Antibody Fv designs against GDP-mannose pyrophosphatase

The target was GDP-mannose pyrophosphatase from Planctomycetota: MNHEQEHSILWSGDYFRVIKRGTWEIAQRHHCSGVVGIIPITNDNEVILVEQYREPLRKNVIEFSAGLVGDESGSEHESLKKAAQRELLEETGYKAVDWTYLGNGPTSAGLTNETIHYFLATKLKQINHGGGIDNESITVHHIPFHELNSWLASQESNGKILDIKIYAGLYWLNCHFK

The starting Fv, with heavy (HC) and light (LC) chains each numbered sequentially, was: VH: QVQLVQSGAEVKKPGSSVKVSCKASGYTFTIPLIHWVRQAPGQGLEWIGYIYRPRSATEYNQKFKDKATITADESTNTAYMELSSLRSEDTAVYYCARLPSGSQYWGQGTLVTVSS VL: DIQMTQSPSTLSASVGDRVTITCSASSSLENIHWYQQKPGKAPKLLIYTTSNLASGVPARFSGSGSGTEFTLTISSLQPDDFATYYCHQFNREPWTFGQGTKVEVK

Backbone model:
Amino acid sequence: MNHEQEHSILWSGDYFRVIKRGTWEIAQRHHCSGVVGIIPITNDNEVILVEQYREPLRKNVIEFSAGLVGDESGSEHESLKKAAQRELLEETGYKAVDWTYLGNGPTSAGLTNETIHYFLATKLKQINHGGGIDNESITVHHIPFHELNSWLASQESNGKILDIKIYAGLYWLNCHFK
Amino acid sequence: QVQLVQSGAEVKKPGSSVKVSCKASGYTFTIPLIHWVRQAPGQGLEWIGYIYRPRSATEYNQKFKDKATITADESTNTAYMELSSLRSEDTAVYYCARLPSGSQYWGQGTLVTVSS
Amino acid sequence: DIQMTQSPSTLSASVGDRVTITCSASSSLENIHWYQQKPGKAPKLLIYTTSNLASGVPARFSGSGSGTEFTLTISSLQPDDFATYYCHQFNREPWTFGQGTKVEVK
């Protein structure tokens, strides 16, 4: 039992809590084992991105499809790949045959212990139009890879925000298309 | 004006089981983290556990892990707590509650009486 | 398990009295909650995170403390304040409550 294992709860809300560990105040989602992000590439070498309104920013954000892990009943051990497959289908309407794990990293290391795991998804098959579930309104974009940089610049010029993780995705996309 | 509405009082014999329901009144309002707390007659409050519905994740006070089973039905927006192998000492008022810091909602309580 | 011990268990008081209830924890805590409960009713949140008044709670209620010692104070007892009061720790599971303090008419 060491200092790193002990924490106390400072505040608890419906969806997340604030804990204290040593001198650090940390934001944590309830019962979340991680986040997955998906970089989907169509057979025609198009990159799929999504767009949605993000209340914390009060603007539309262009990002990769992503979601929380651990939605199985009574279990936080849902596989990362299974979560990624579910989120890709829900948000974009696609299934993918080939999945490649790209890596992981923190989303905001000074604030939270949240980690996001990225997958490359290829050999896509469109099942439906996507757009999210319930009250979600998600726009799906198909961008040829060779047009991606100019398309992203155009979206910023039109007042939309690019999620910073898109730039990490550009690194992986350049490796894939090398 | 959201309230937690629990099922009615139950009288049960030792050895049987009971399932208490808890539903937010009104439309499709969702309460993601639902706790269960009991109070035996003339006694204080005991925390039983909770369910975090988005992950179907449960946590139990060890004292109750072999007594209580907490579940939720997403199609009806209802949380449940089942008590098994009832004994006379399980006689209590059982509350469901939404307990974020700062603003809380408690159900009206469900009296479970276990007698022969 | 973190044990919460309230003092006194029962307190006889008159309208207008200053009432003080203490809660001692078996381990150091960052914050606690206080609840009021009347017979036949669910508990009602009074004070959250040690010193913050819940919405609709009269200003005569206050909370203080840190570490292992916490206090609920009623500055001038009113007829509506005769009830049982509980402290509650949520810092670690299992969440635990004090055994209660019944405030009754002298």

All structures and binding outcomes here came from prediction, and none was measured.

The first design made LC N31F in CDR-L1, where the asparagine only grazed target L10. With this mutation, predicted binding was essentially untouched. The phenylalanine settled against L10, and HC R55 gained a hydrogen bond to the backbone of target H31, but these additions apparently counted for little. The starting Fv remained the parent sequence.

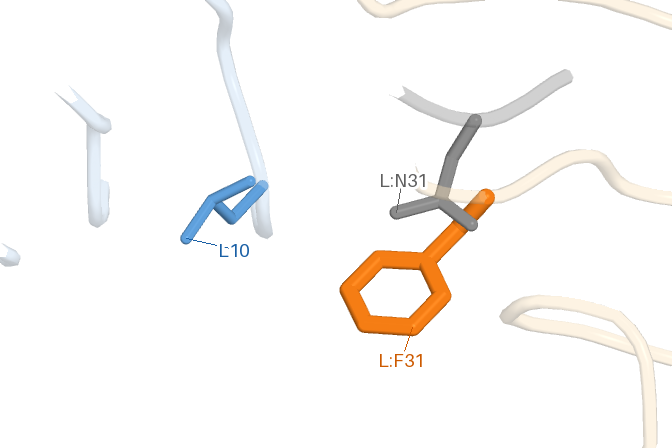
LC N31F beside target L10, with the old side chain gray, the new one orange and target residues blue. The close-ups each come from a single predicted structure, whose polar contacts are dashed; the text follows the consensus of the predictions, so the two can differ.

HC Y52K replaced a CDR-H2 tyrosine that lay against target H30 and H31. The computed effect was strongly unfavorable for binding, and the mutation was dropped. The Fv could no longer be placed reliably on the target, suggesting that the histidines needed a broad ring that a flexible, charged lysine could not replace.

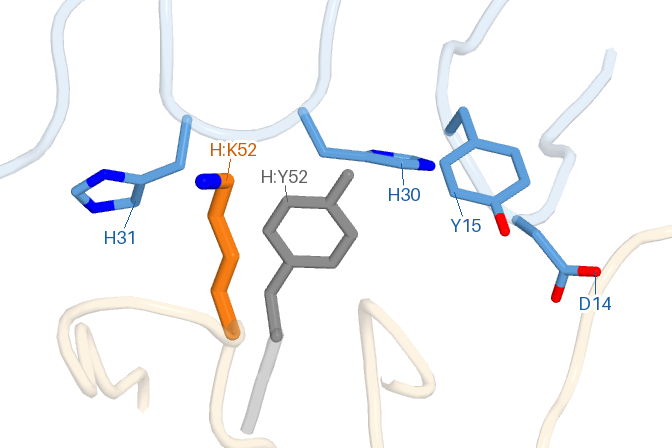
HC Y52K with target D14, Y15, H30 and H31.

HC L33Y + HC S101A + LC F90V changed three loops. HC L33 had touched target H30, HC S101 had met target W11 and hydrogen-bonded to the S12 backbone, and LC F90 had rested on target I9. Introducing the set sharply lowered predicted binding, and it was discarded. No dependable pose emerged. Crowding by the tyrosine, loss of the serine hydroxyl or reduced cover of I9 could each have contributed.

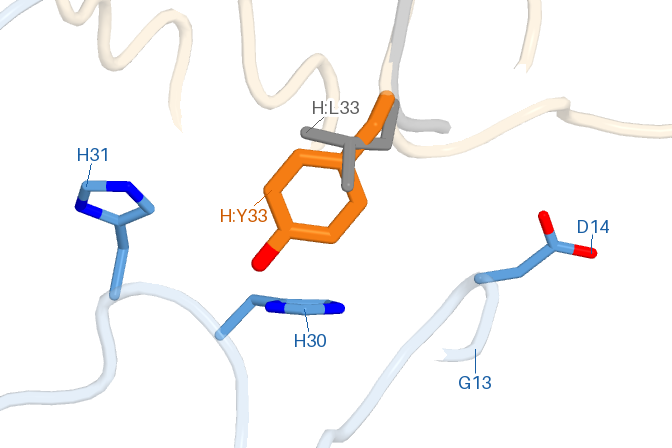
HC L33Y, overlaid on the parent sequence's pose, with target G13, D14, H30 and H31.

LC E30Y replaced a CDR-L1 glutamate that touched target L10 and formed a salt bridge with K20. The variant was modelled as about as good a binder as the parent sequence and was not kept. The tyrosine lay across target S8, L10 and K20, so wider packing may have offset the lost charge pair.

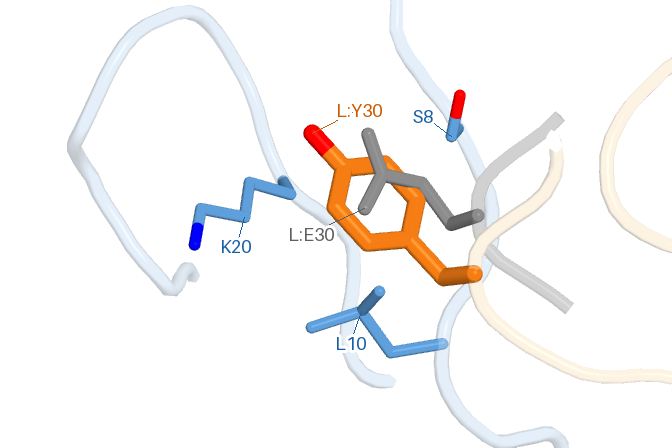
LC E30Y with target S8, L10 and K20.

HC P100V altered a CDR-H3 proline whose only contact was target G13. This Fv was predicted to bind more avidly and became the parent sequence. The valine reached target W11 and D14 as well as G13. Elsewhere, LC W95 met target S12 and HC R55 hydrogen-bonded to the target G70 backbone. A branched side chain on a less constrained backbone probably fitted this target loop more closely.

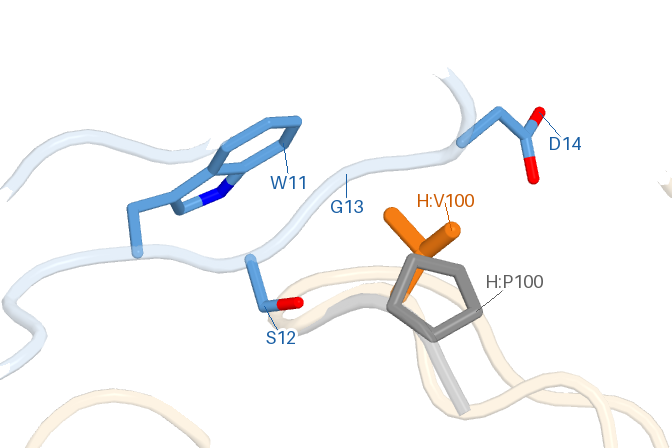
HC P100V with target W11, S12, G13 and D14.

HC R98K + HC S101L + LC F90L changed the arginine paired with target D14, the serine holding target W11 and S12, and the phenylalanine on target I9. The combination was expected to weaken the complex greatly and was set aside. The lysine kept the salt bridge, but HC L101 lost both hydrogen bonds to S12 while still touching W11, and LC L90 hardly reached I9. HC V100 also lost W11, and LC W95 lost S12. The missing hydrogen bonds were a plausible cause, though no design isolated them.

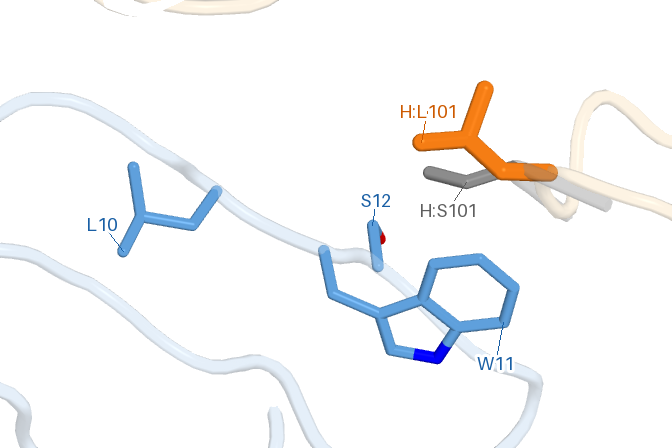
HC S101L with target L10, W11 and S12.

HC L33M exchanged the CDR-H1 leucine lying against target H30. Predicted binding hardly moved, so the parent sequence stood. Methionine kept that contact, as might be expected of a similarly sized nonpolar residue. Small shifts elsewhere seemed to cancel: target W11 met LC Y48 instead of HC V100, and HC R55 traded its hydrogen bond to target G70 for contact with L68.

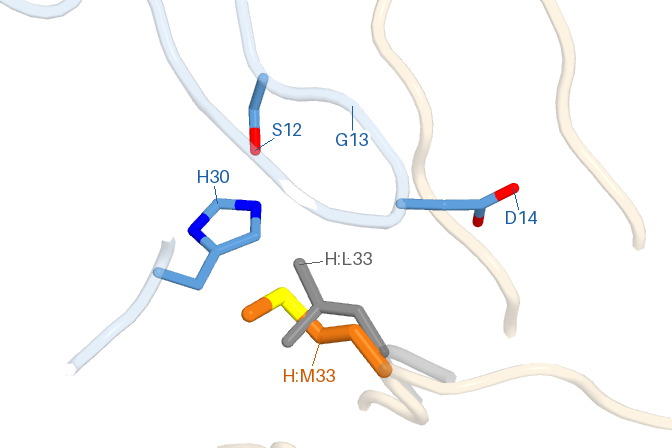
HC L33M with target S12, G13, D14 and H30.

LC F90L + LC N91G + LC W95F reworked CDR-L3, where F90 touched target I9, N91 bonded to the I9 backbone and W95 touched target S12. The computed effect on binding was neutral, and the set was not adopted. LC L90 largely withdrew from I9, but LC F95 moved onto it, perhaps compensating. The glycine preserved the hydrogen bond, which ran between backbones and required no side chain.

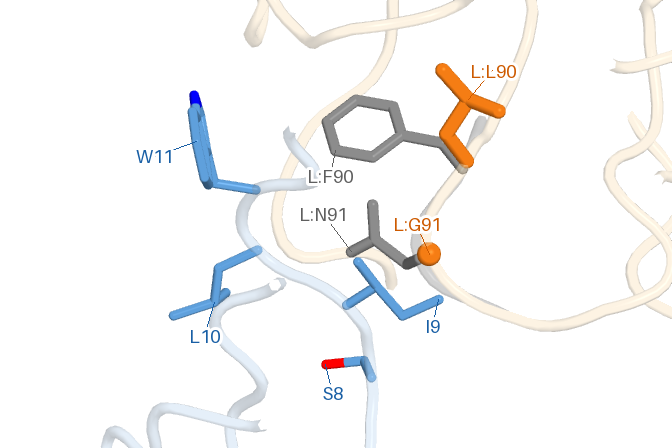
LC N91G + LC F90L with target S8, I9, L10 and W11.

HC P32D replaced a CDR-H1 proline nestled against target D14 and Y15. Introducing it lowered predicted binding by a wide margin, so the proline stayed. The aspartate touched and hydrogen-bonded to Y15 but lost D14, while the HC R55 bond to target G70 and the LC W95 contact with target S12 disappeared. Repulsion between the new carboxylate and D14 likely outweighed the added bond.

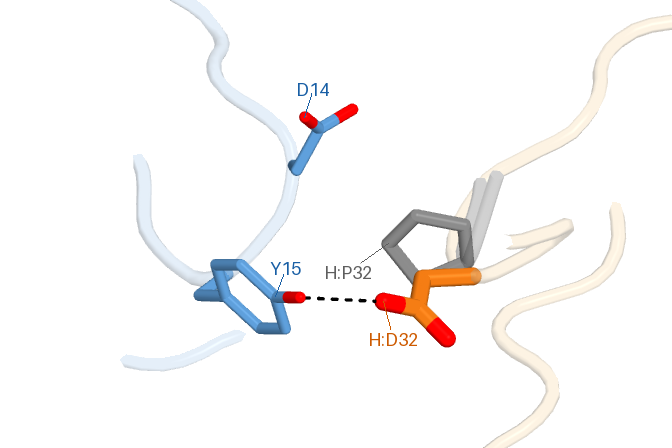
HC P32D with target D14 and Y15.

LC E30Y was then made with HC V100 present, again removing the glutamate that touched target L10 and paired with K20. The variant roughly matched the parent sequence in predicted binding and was not retained. The ring covered target S8, L10 and K20 as before, again suggesting an even trade of charge for packing.

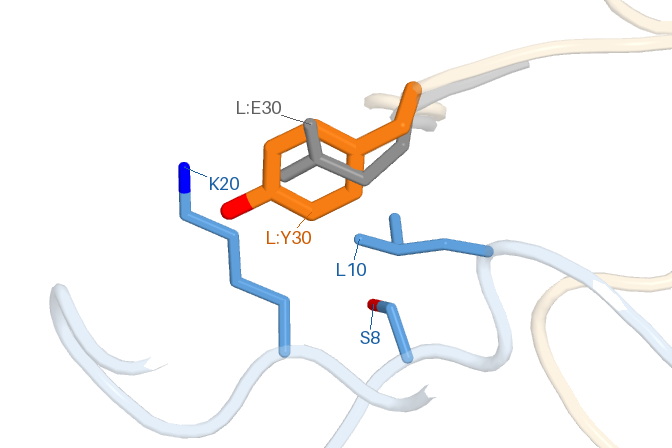
LC E30Y beside target S8, L10 and K20.

HC R55F replaced a CDR-H2 arginine that touched target H31, C32 and G70 and hydrogen-bonded to the V69 and G70 backbone. The resulting Fv was expected to bind more tightly and became the parent sequence. Phenylalanine gave up those bonds but contacted target H31, C32, L68, V69 and G70. This fairly nonpolar patch probably suited a ring better than a charged group that was costly to remove from water.

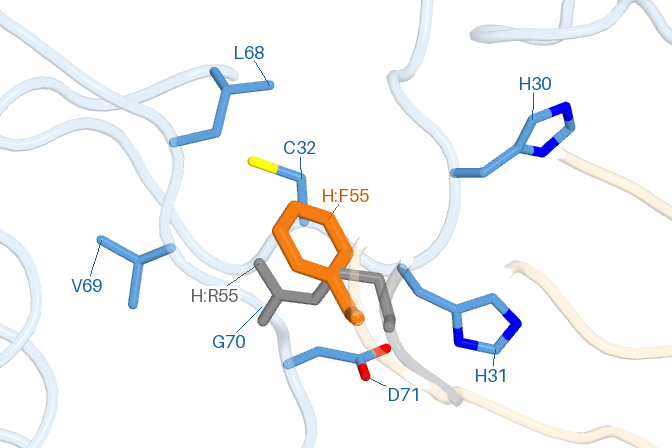
HC R55F with target H31, C32, L68, V69 and G70.

LC S51N changed a CDR-L2 serine with no persistent target contact. It was expected to leave the complex about as stable and was not carried forward. The asparagine found no lasting partner either, presumably because it lay too far away.

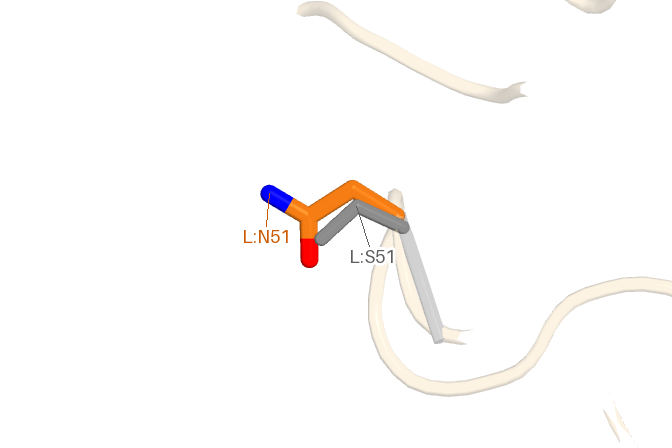
LC S51N, with no target residue near enough to draw.

HC A57S added a hydroxyl to a CDR-H2 alanine resting on target H31. Modelled binding was much the same, and the alanine stayed. Serine kept the contact without forming a hydrogen bond to the target, so either small residue seemed adequate.

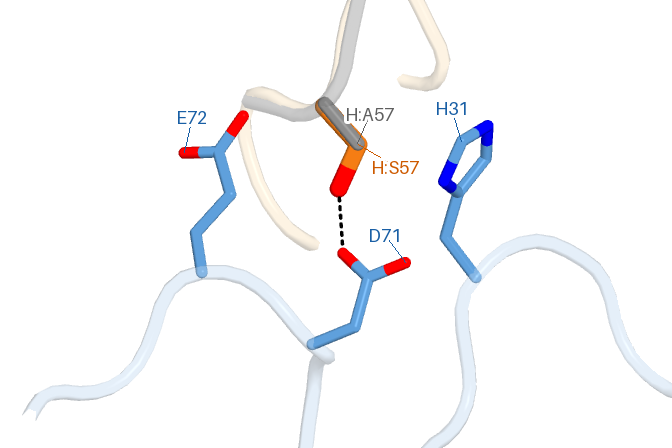
HC A57S with target H31, D71 and E72.

HC L33M + LC E93Y + LC W95E changed the leucine on target H30, a CDR-L3 glutamate with no stable target partner, and the tryptophan on target S12. The computed effect was favorable for binding, and all three mutations were kept. The methionine held H30, the tyrosine gained target I9, and LC E95 made no lasting contact. LC N31 also hydrogen-bonded to the target L10 backbone, while HC E59 left target H31. Since HC L33M alone had been neutral earlier, the LC changes were the likelier source, perhaps through added cover of I9, but neither was tested singly.

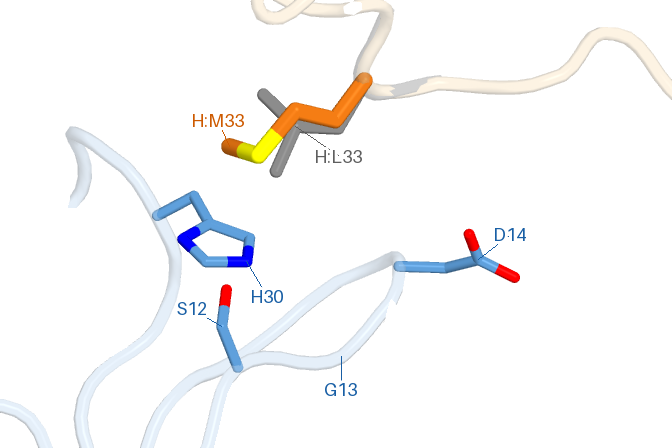
HC L33M beside target S12, G13, D14 and H30.

The best design carried HC L33M + HC R55F + HC P100V + LC E93Y + LC W95E. It had a confidently modelled interface and was predicted to bind far better than the start. Its sequence was: VH: QVQLVQSGAEVKKPGSSVKVSCKASGYTFTIPMIHWVRQAPGQGLEWIGYIYRPFSATEYNQKFKDKATITADESTNTAYMELSSLRSEDTAVYYCARLVSGSQYWGQGTLVTVSS VL: DIQMTQSPSTLSASVGDRVTITCSASSSLENIHWYQQKPGKAPKLLIYTTSNLASGVPARFSGSGSGTEFTLTISSLQPDDFATYYCHQFNRYPETFGQGTKVEVK

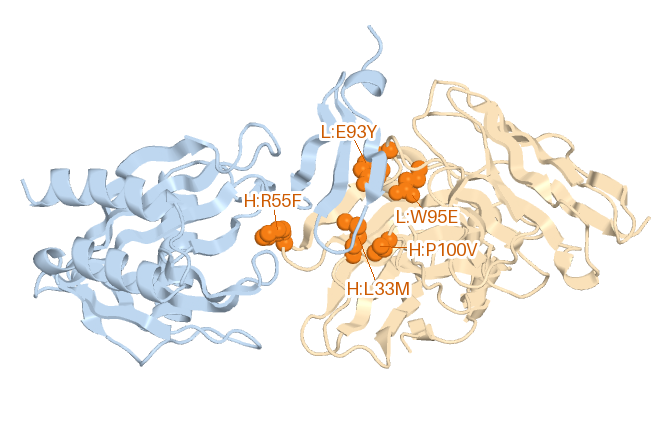
The final complex, with the target pale blue, the binder pale orange and side chains differing from the start as orange spheres.

Overall, the predictions favored aromatic rings around target H30 and H31: tyrosine at HC 52, alongside the unvaried HC Y50, and phenylalanine at HC 55, extending to target L68 through G70. Along target W11 through Y15, they favored proline at HC 32 and valine at HC 100, with HC R98 pairing with D14 and HC S101 bonding to the S12 backbone. Target I9 appeared to suit aromatic cover from LC F90 and Y93, plus a backbone bond from LC 91. Leucine or methionine served at HC 33, alanine or serine at HC 57, and glutamate or tyrosine at LC 30. The predictions argued against lysine at HC 52, aspartate at HC 32 and, on the weaker evidence of combined mutations, replacing HC S101.